Q: The target is the XisI protein from Cyanobacteriota: MDKLTQYREAVQKLLSQYASDDHSDDQVEVQLIFDVDRDHYQWMNVGWQGFDRVYRCIIHIDIKDGKIWIQQNLTDQNPAEELIKMGVAREDIVLGLQPPYKRPYTDYGVA

The starting minibinder is: SPKYSAVEVLEMLVERAKRNQNPMLKKIKRFIRLIKSGKFDMETDGKSMLKIINAYFLYGRIDEDEYEGLMAFLNQ

In silico complex, binder last:
Amino acid sequence: MDKLTQYREAVQKLLSQYASDDHSDDQVEVQLIFDVDRDHYQWMNVGWQGFDRVYRCIIHIDIKDGKIWIQQNLTDQNPAEELIKMGVAREDIVLGLQPPYKRPYTDYGVA
Amino acid sequence: SPKYSAVEVLEMLVERAKRNQNPMLKKIKRFIRLIKSGKFDMETDGKSMLKIINAYFLYGRIDEDEYEGLMAFLNQ
Repeated sequence: MDKLTQYREAVQKLLSQYASDDHSDDQVEVQLIFDVDRDHYQWMNVGWQGFDRVYRCIIHIDIKDGKIWIQQNLTDQNPAEELIKMGVAREDIVLGLQPPYKRPYTDYGVA
Repeated sequence: SPKYSAVEVLEMLVERAKRNQNPMLKKIKRFIRLIKSGKFDMETDGKSMLKIINAYFLYGRIDEDEYEGLMAFLNQ
């Protein structure tokens, strides 16, 4: 299995596992949106909490140029470390939420 | 001494969580209630809070001053 296929499978497995562990309100749906052709992977919360509209991307991960970009994380989880446990190389993970000048100090990849 | 108290940081995080529809909102509000009532348990609530602090700092959701304020509370 080549590295890109491995990374696609790891990201999809990770987000699927997080969604199965989520205890959303029964009026709030967890939607996994996987664009394997363009390598965009999202966990969305969609629904209602009483009179409040819930429409929010909770985690967003891209794969680009052989690296996994964590673009959004509103949870208390650490997807980067879970991906490492799945065999992703630490240098192939980029914390896209951090501005570029901080990334060398994160011990993860720099794009 | 840290620039912010833990409650000040948590109240800022509540406002951010409201704007972002962040699923952690209820948990952050619970921490504030526990601290203000004196019922915050460092072993159980502290571990839960530390998990959030570390994730938020790593992913850029809090800065160093905010991190230090929360950590000063946990290390007392």

A: All structures and effects on binding here are computed predictions, not measurements.

Q: The binder's Gln21 hydrogen-bonds to the backbone of target Arg53 and Tyr55, while its Tyr59 nestles among target Ile70, Pro79 and Leu97, hydrogen-bonding to Asn78 and Ala80. What about leucine in place of Gln21 and histidine in place of Tyr59?

A: Predicted affinity falls sharply, and no reliable binding arrangement emerges. Lost hydrogen bonds and a smaller ring are plausible causes, but the mutations cannot be judged separately.

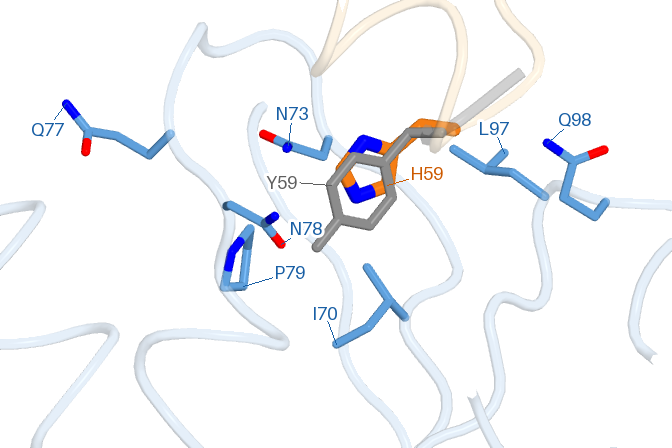
Histidine in place of Tyr59 near target Ile70, Asn78 and Pro79, with the old side chain gray, the new orange and target residues blue. In every panel, a dashed line is a polar contact in that particular model; the text goes by what most predictions agree on, which may be fewer bonds.

Q: Binder Pro23 lies in a loop against target Ile58 and Leu74. Suppose phenylalanine in place of Pro23 accompanies leucine in place of Gln21?

A: Predicted binding is reduced. The mutant's placement is uncertain, so contacts cannot show which mutation matters.

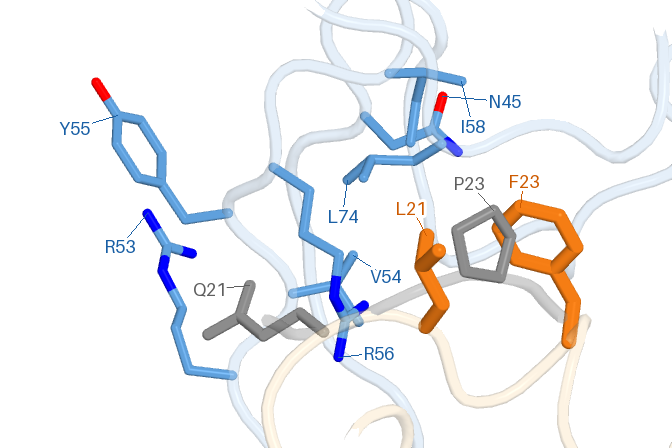
Leucine in place of Gln21 and phenylalanine in place of Pro23, near target Arg56, Ile58 and Leu74.

Q: In binder helix 3, Phe57 hydrogen-bonds through its backbone to target Gln98. What does tyrosine in place of Phe57 do?

A: Predicted binding is essentially unchanged. Tyrosine only grazes Gln98, suggesting that this bond is dispensable.

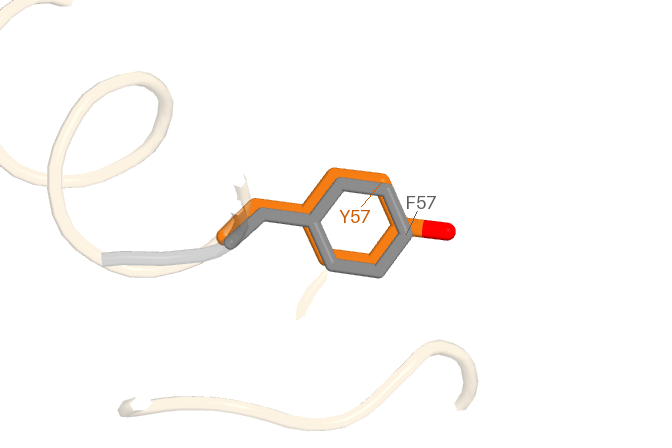
Tyrosine in place of Phe57, with no target residue close enough to draw.

Q: The binder's loop residue Asn22 touches target Leu74 and hydrogen-bonds to its backbone. How about aspartate in place of Asn22, with serine in place of Tyr59?

A: This mutant scores below the parent and has no dependable modelled position. Serine probably leaves the tyrosine's pocket unfilled, though the added charge could also contribute.

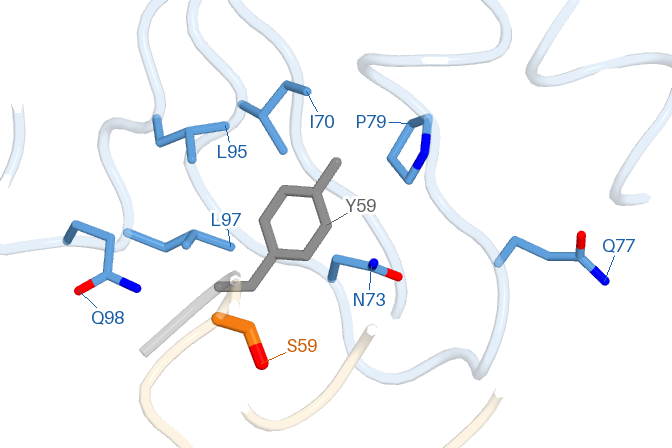
Serine in place of Tyr59, near target Ile70, Pro79 and Leu97.

Q: Tyr56, in binder helix 3, brushes target Leu74 and Thr75. And serine in place of Tyr56?

A: Predicted affinity holds about level. Serine makes no lasting contact. Binder Arg61 gains hydrogen bonds to the backbone of target Asn73 and Thr75, perhaps offsetting binder Tyr59's lost contact with target Leu95.

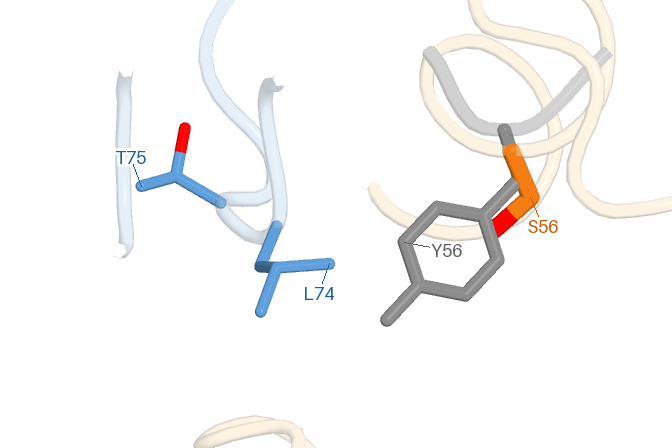
Serine in place of Tyr56, beside target Leu74 and Thr75.

Q: Returning to the backbone contact with target Gln98, what about glutamine in place of Phe57?

A: It scores about the same as the parent. Glutamine hardly reaches Gln98, and the interface apparently needs no aromatic ring here.

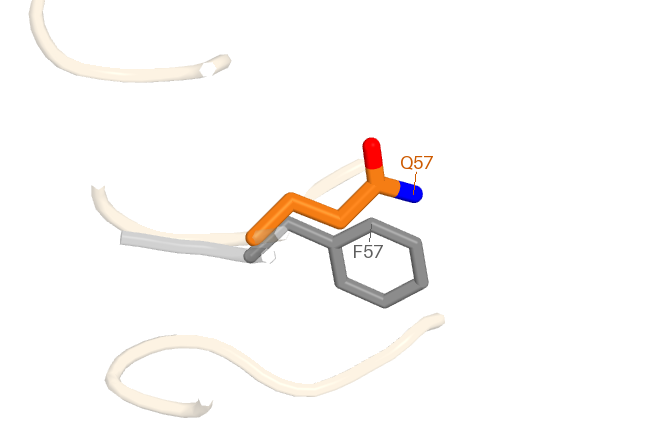
Glutamine in place of Phe57, with no target residue near enough to show.

Q: What happens with tryptophan in place of Pro23, the residue against target Ile58 and Leu74?

A: The mutation is expected to reduce affinity. No trustworthy complex emerges; the bulky ring may not fit, or the loop may need proline's rigidity.

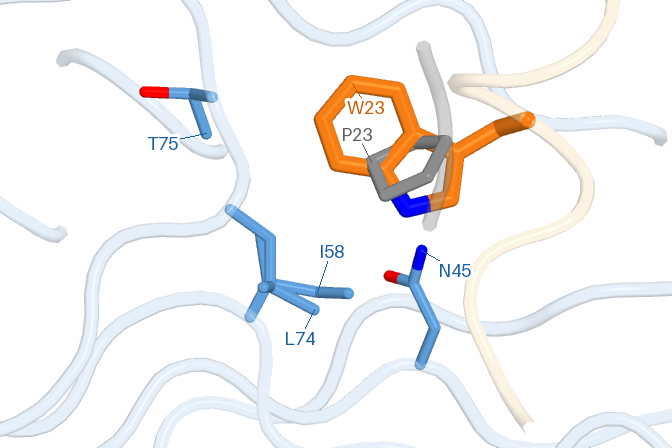
Tryptophan in place of Pro23, overlaid on the parent's pose near target Ile58 and Leu74.

Q: Ile52, in binder helix 3, rests against target Asp76. How does leucine in place of Ile52 fare?

A: Predicted affinity rises greatly, and this mutant becomes the parent. Leucine still meets Asp76, while binder Lys51 gains a hydrogen bond to target Gln77. Leucine branches farther from the backbone and suits helices better, which may help seat this helix.

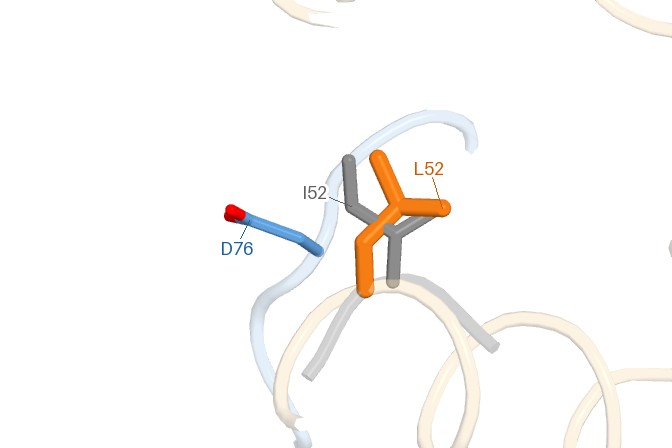
Leucine in place of Ile52, beside target Asp76.

Q: In this parent, the binder's loop residue Arg61 hydrogen-bonds to the backbone of target Asn73. What about histidine in place of Arg61?

A: Predicted binding is improved, and the mutation is carried forward. Histidine keeps that bond, and binder Tyr56 gains one to the backbone of target Leu74. A shorter, less flexible side chain may make the same contact at lower cost.

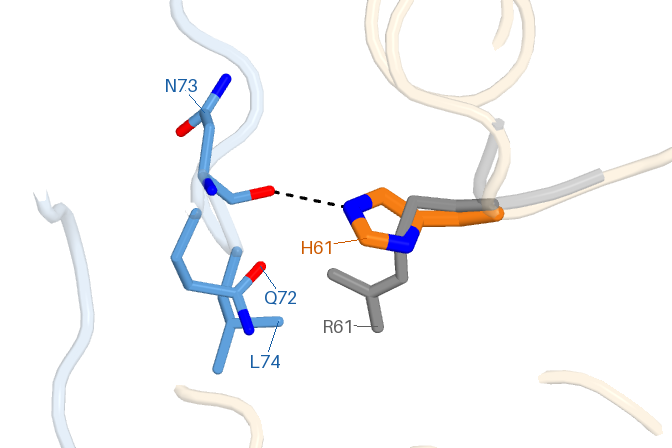
Histidine in place of Arg61, near target Gln72, Asn73 and Leu74.

Q: In binder helix 3, Lys51 contacts target Asp76 and Gln77, and Leu58 leans on target Leu95 and Tyr108. What follows from leucine in place of Lys51 and tyrosine in place of Leu58?

A: The mutant is predicted to bind far more weakly. Leu51 loses the Gln77 bond and scarcely touches Asp76. Tyr58 retains a backbone bond to target Gln98 but loses the hydrophobic packing. Either loss could be responsible.

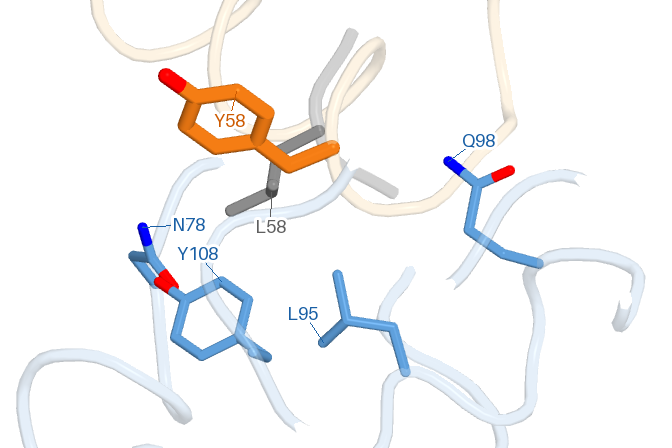
Tyrosine in place of Leu58, near target Leu95, Gln98 and Tyr108.

Q: Binder Pro23 now rests on target Ile58. What about methionine in place of Pro23?

A: Predicted affinity falls steeply. Methionine reaches target Trp43 as well as Ile58, and polar contacts appear elsewhere, but binder Gln21, Met24 and Tyr56 lose contacts with target Arg56, Thr75 and Leu74, respectively. Proline may hold its surroundings in position.

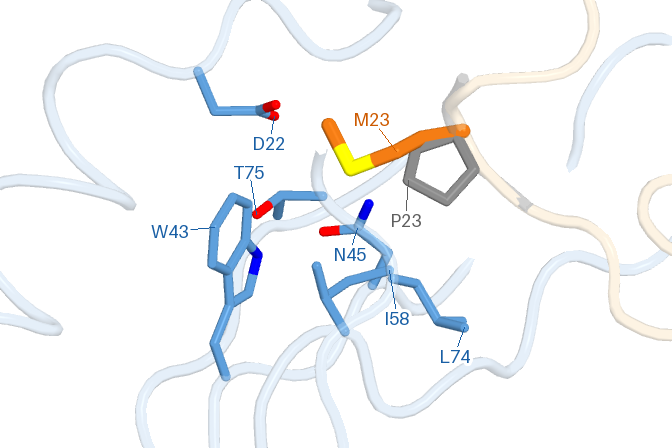
Methionine in place of Pro23, near target Trp43 and Ile58.

Q: Binder Gln21 contacts target Tyr55 and Arg56, and Lys27, in binder helix 2, forms a salt bridge with target Asp76. And isoleucine in place of Gln21 with leucine in place of Lys27?

A: Predicted binding is greatly reduced, with no reliable docking arrangement. Neither new side chain can form those polar bonds, a likely cause, though their shares are unknown.

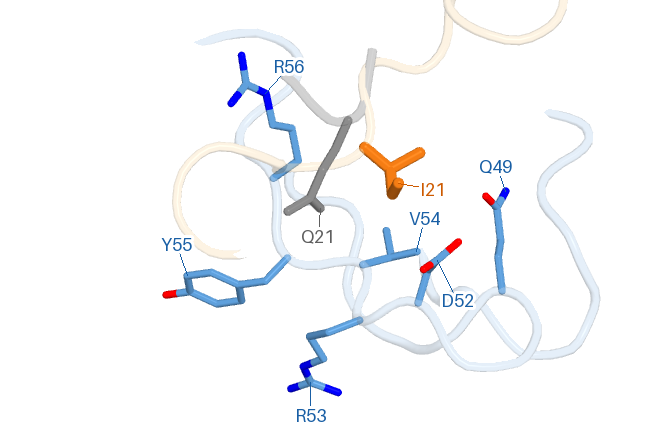
Isoleucine in place of Gln21, near target Arg53, Tyr55 and Arg56.

Q: How does valine in place of Pro23 do against target Ile58?

A: It scores far below the parent. Valine still touches Ile58; binder Tyr56 loses its bond to target Leu74, while binder Gln21 gains one to target Arg53. These shifts explain little, so proline's backbone constraint seems the likelier factor.

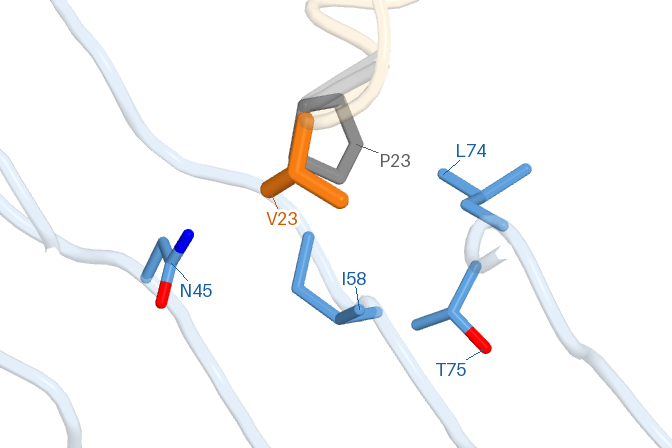
Valine in place of Pro23, near target Ile58 and Leu74.

Q: Asn20, in binder helix 1, hydrogen-bonds through its backbone to target Arg56. What about glutamine in place of Asn20?

A: Predicted affinity barely moves. The bond persists, presumably because it does not rely on the side chain.

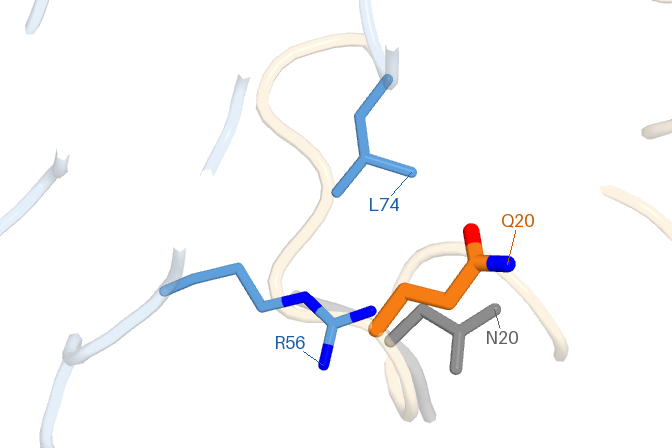
Glutamine in place of Asn20, near target Arg56 and Leu74.

Q: And histidine in place of Lys51, whose lysine touches target Asp76 and hydrogen-bonds to Gln77?

A: That is expected to reduce affinity. Histidine loses the bond and only skims Asp76, suggesting that lysine's reach and charged tip suit this spot.

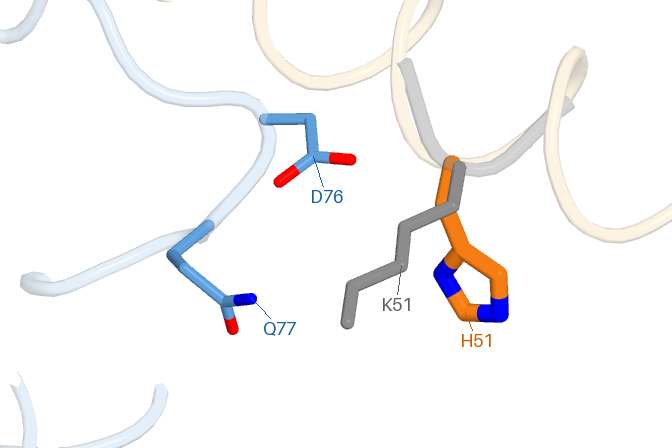
Histidine in place of Lys51, beside target Asp76 and Gln77.

Q: Glu8, in binder helix 1, has no stable target contact, and binder Asn22 now just grazes target Leu74. What about threonine in place of Glu8 and serine in place of Asn22?

A: This mutant is predicted to bind more tightly and becomes the parent. Ser22 hydrogen-bonds to the Leu74 backbone, while binder Tyr56 ceases to. The compact serine may fit the loop well, but Thr8, though making no steady contact, could contribute.

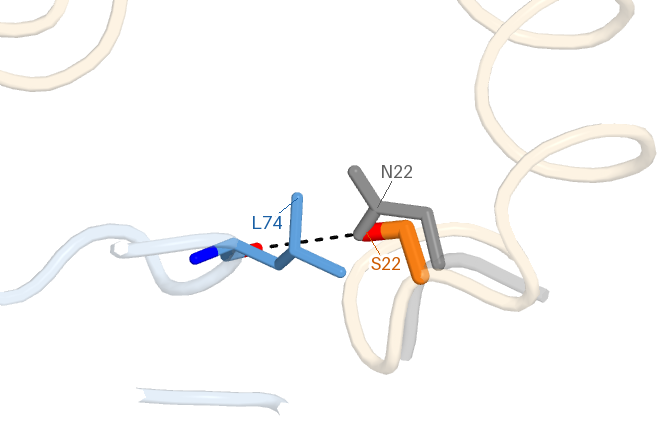
Serine in place of Asn22, beside target Leu74.

Q: In binder helix 3, Ala55 sits against target Asp76, and Leu58 against target Leu95 and Tyr108. How about threonine in place of Ala55 with tyrosine in place of Leu58?

A: Predicted affinity falls a long way. Thr55 adds a hydrogen bond to the Asp76 backbone, but binder Lys51 stops packing there, and Tyr58 again loses leucine's hydrophobic contacts. That repetition casts suspicion on tyrosine without isolating it.

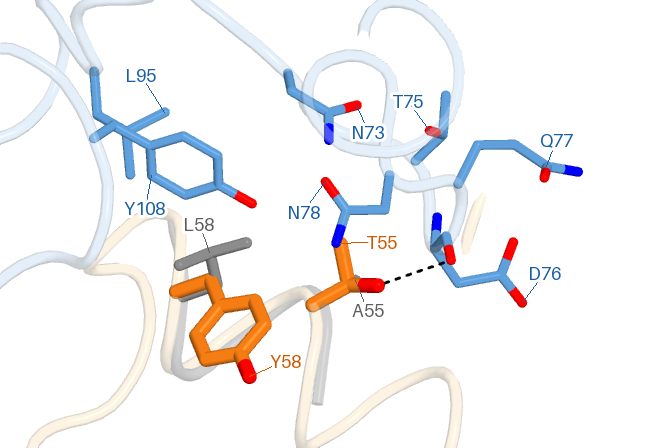
Threonine in place of Ala55 and tyrosine in place of Leu58, near target Asp76, Leu95 and Tyr108.

Q: The binder's loop residue Ser5 makes no lasting contact, while Met24, in helix 2, covers target Thr75 and Asp76. What about glutamate in place of Ser5 and glutamine in place of Met24?

A: Predicted binding is reduced. Gln24 keeps those contacts, but binder Ser22 loses its bond to target Leu74. A more polar residue at 24 may unsettle the adjacent loop, although Glu5 cannot be excluded.

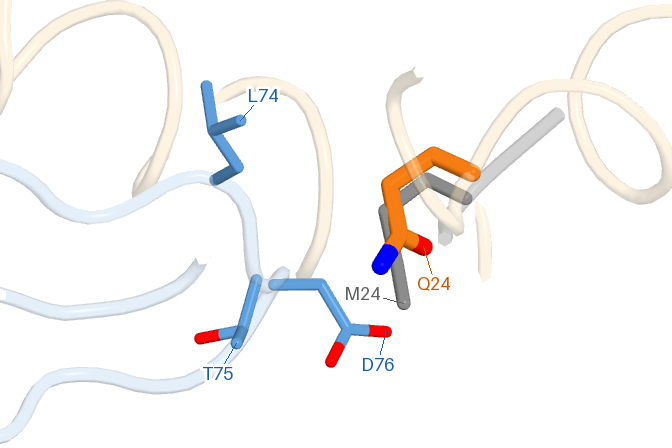
Glutamine in place of Met24, near target Leu74, Thr75 and Asp76.

Q: Lys26, in binder helix 2, lightly touches target Gln49. What does aspartate in place of Lys26 do?

A: Predicted binding is about unchanged, so the parent stays. Aspartate makes no steady contact, and charge seems unimportant at this edge.

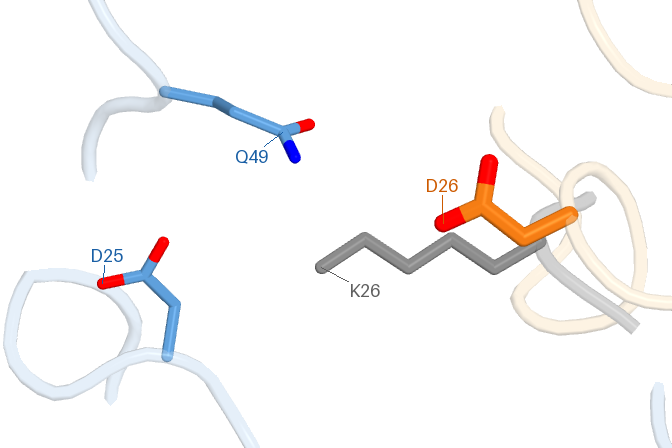
Aspartate in place of Lys26, near target Asp25 and Gln49.

Q: Which design ranks highest overall?

A: The one carrying Thr8, Ser22, Leu52 and His61, which scores far above the start and has a confidently predicted interface: SPKYSAVTVLEMLVERAKRNQSPMLKKIKRFIRLIKSGKFDMETDGKSMLKLINAYFLYGHIDEDEYEGLMAFLNQ

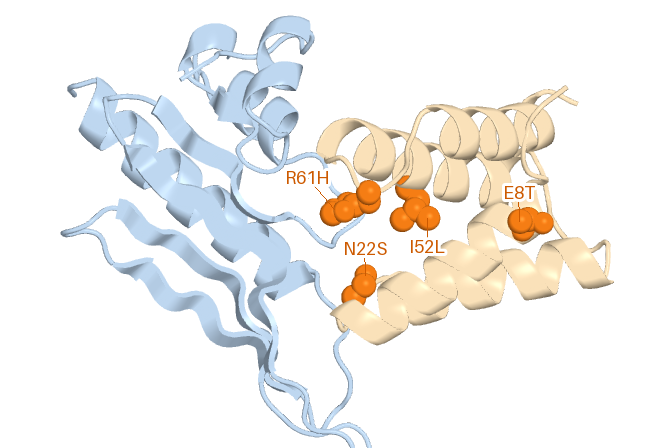
The final complex, with the target pale blue, the binder pale orange and side chains that differ from the start as orange spheres.

Q: What does this target want from a binder?

A: The predictions favor surrounding target Asp76 with the binder's nonpolar Met24, Leu52 and Ala55 and its long, positive Lys27 and Lys51. They also favor binder Leu58 against target Leu95 and Tyr108, and binder Tyr59, with its ring and hydroxyl, among target Ile70, Asn78, Pro79 and Leu97.

In the binder's loops, they favor polar Gln21, Ser22 and His61 for hydrogen bonds to the target backbone, and rigid Pro23 against target Ile58. Binder positions 20, 26, 56 and 57 tolerate the substitutions tried.

They disfavor replacing Pro23 or putting histidine at 51. On the weaker evidence of paired mutations, they also disfavor hydrophobic residues at 21 and 27, glutamine at 24, tyrosine at 58 and smaller residues at 59.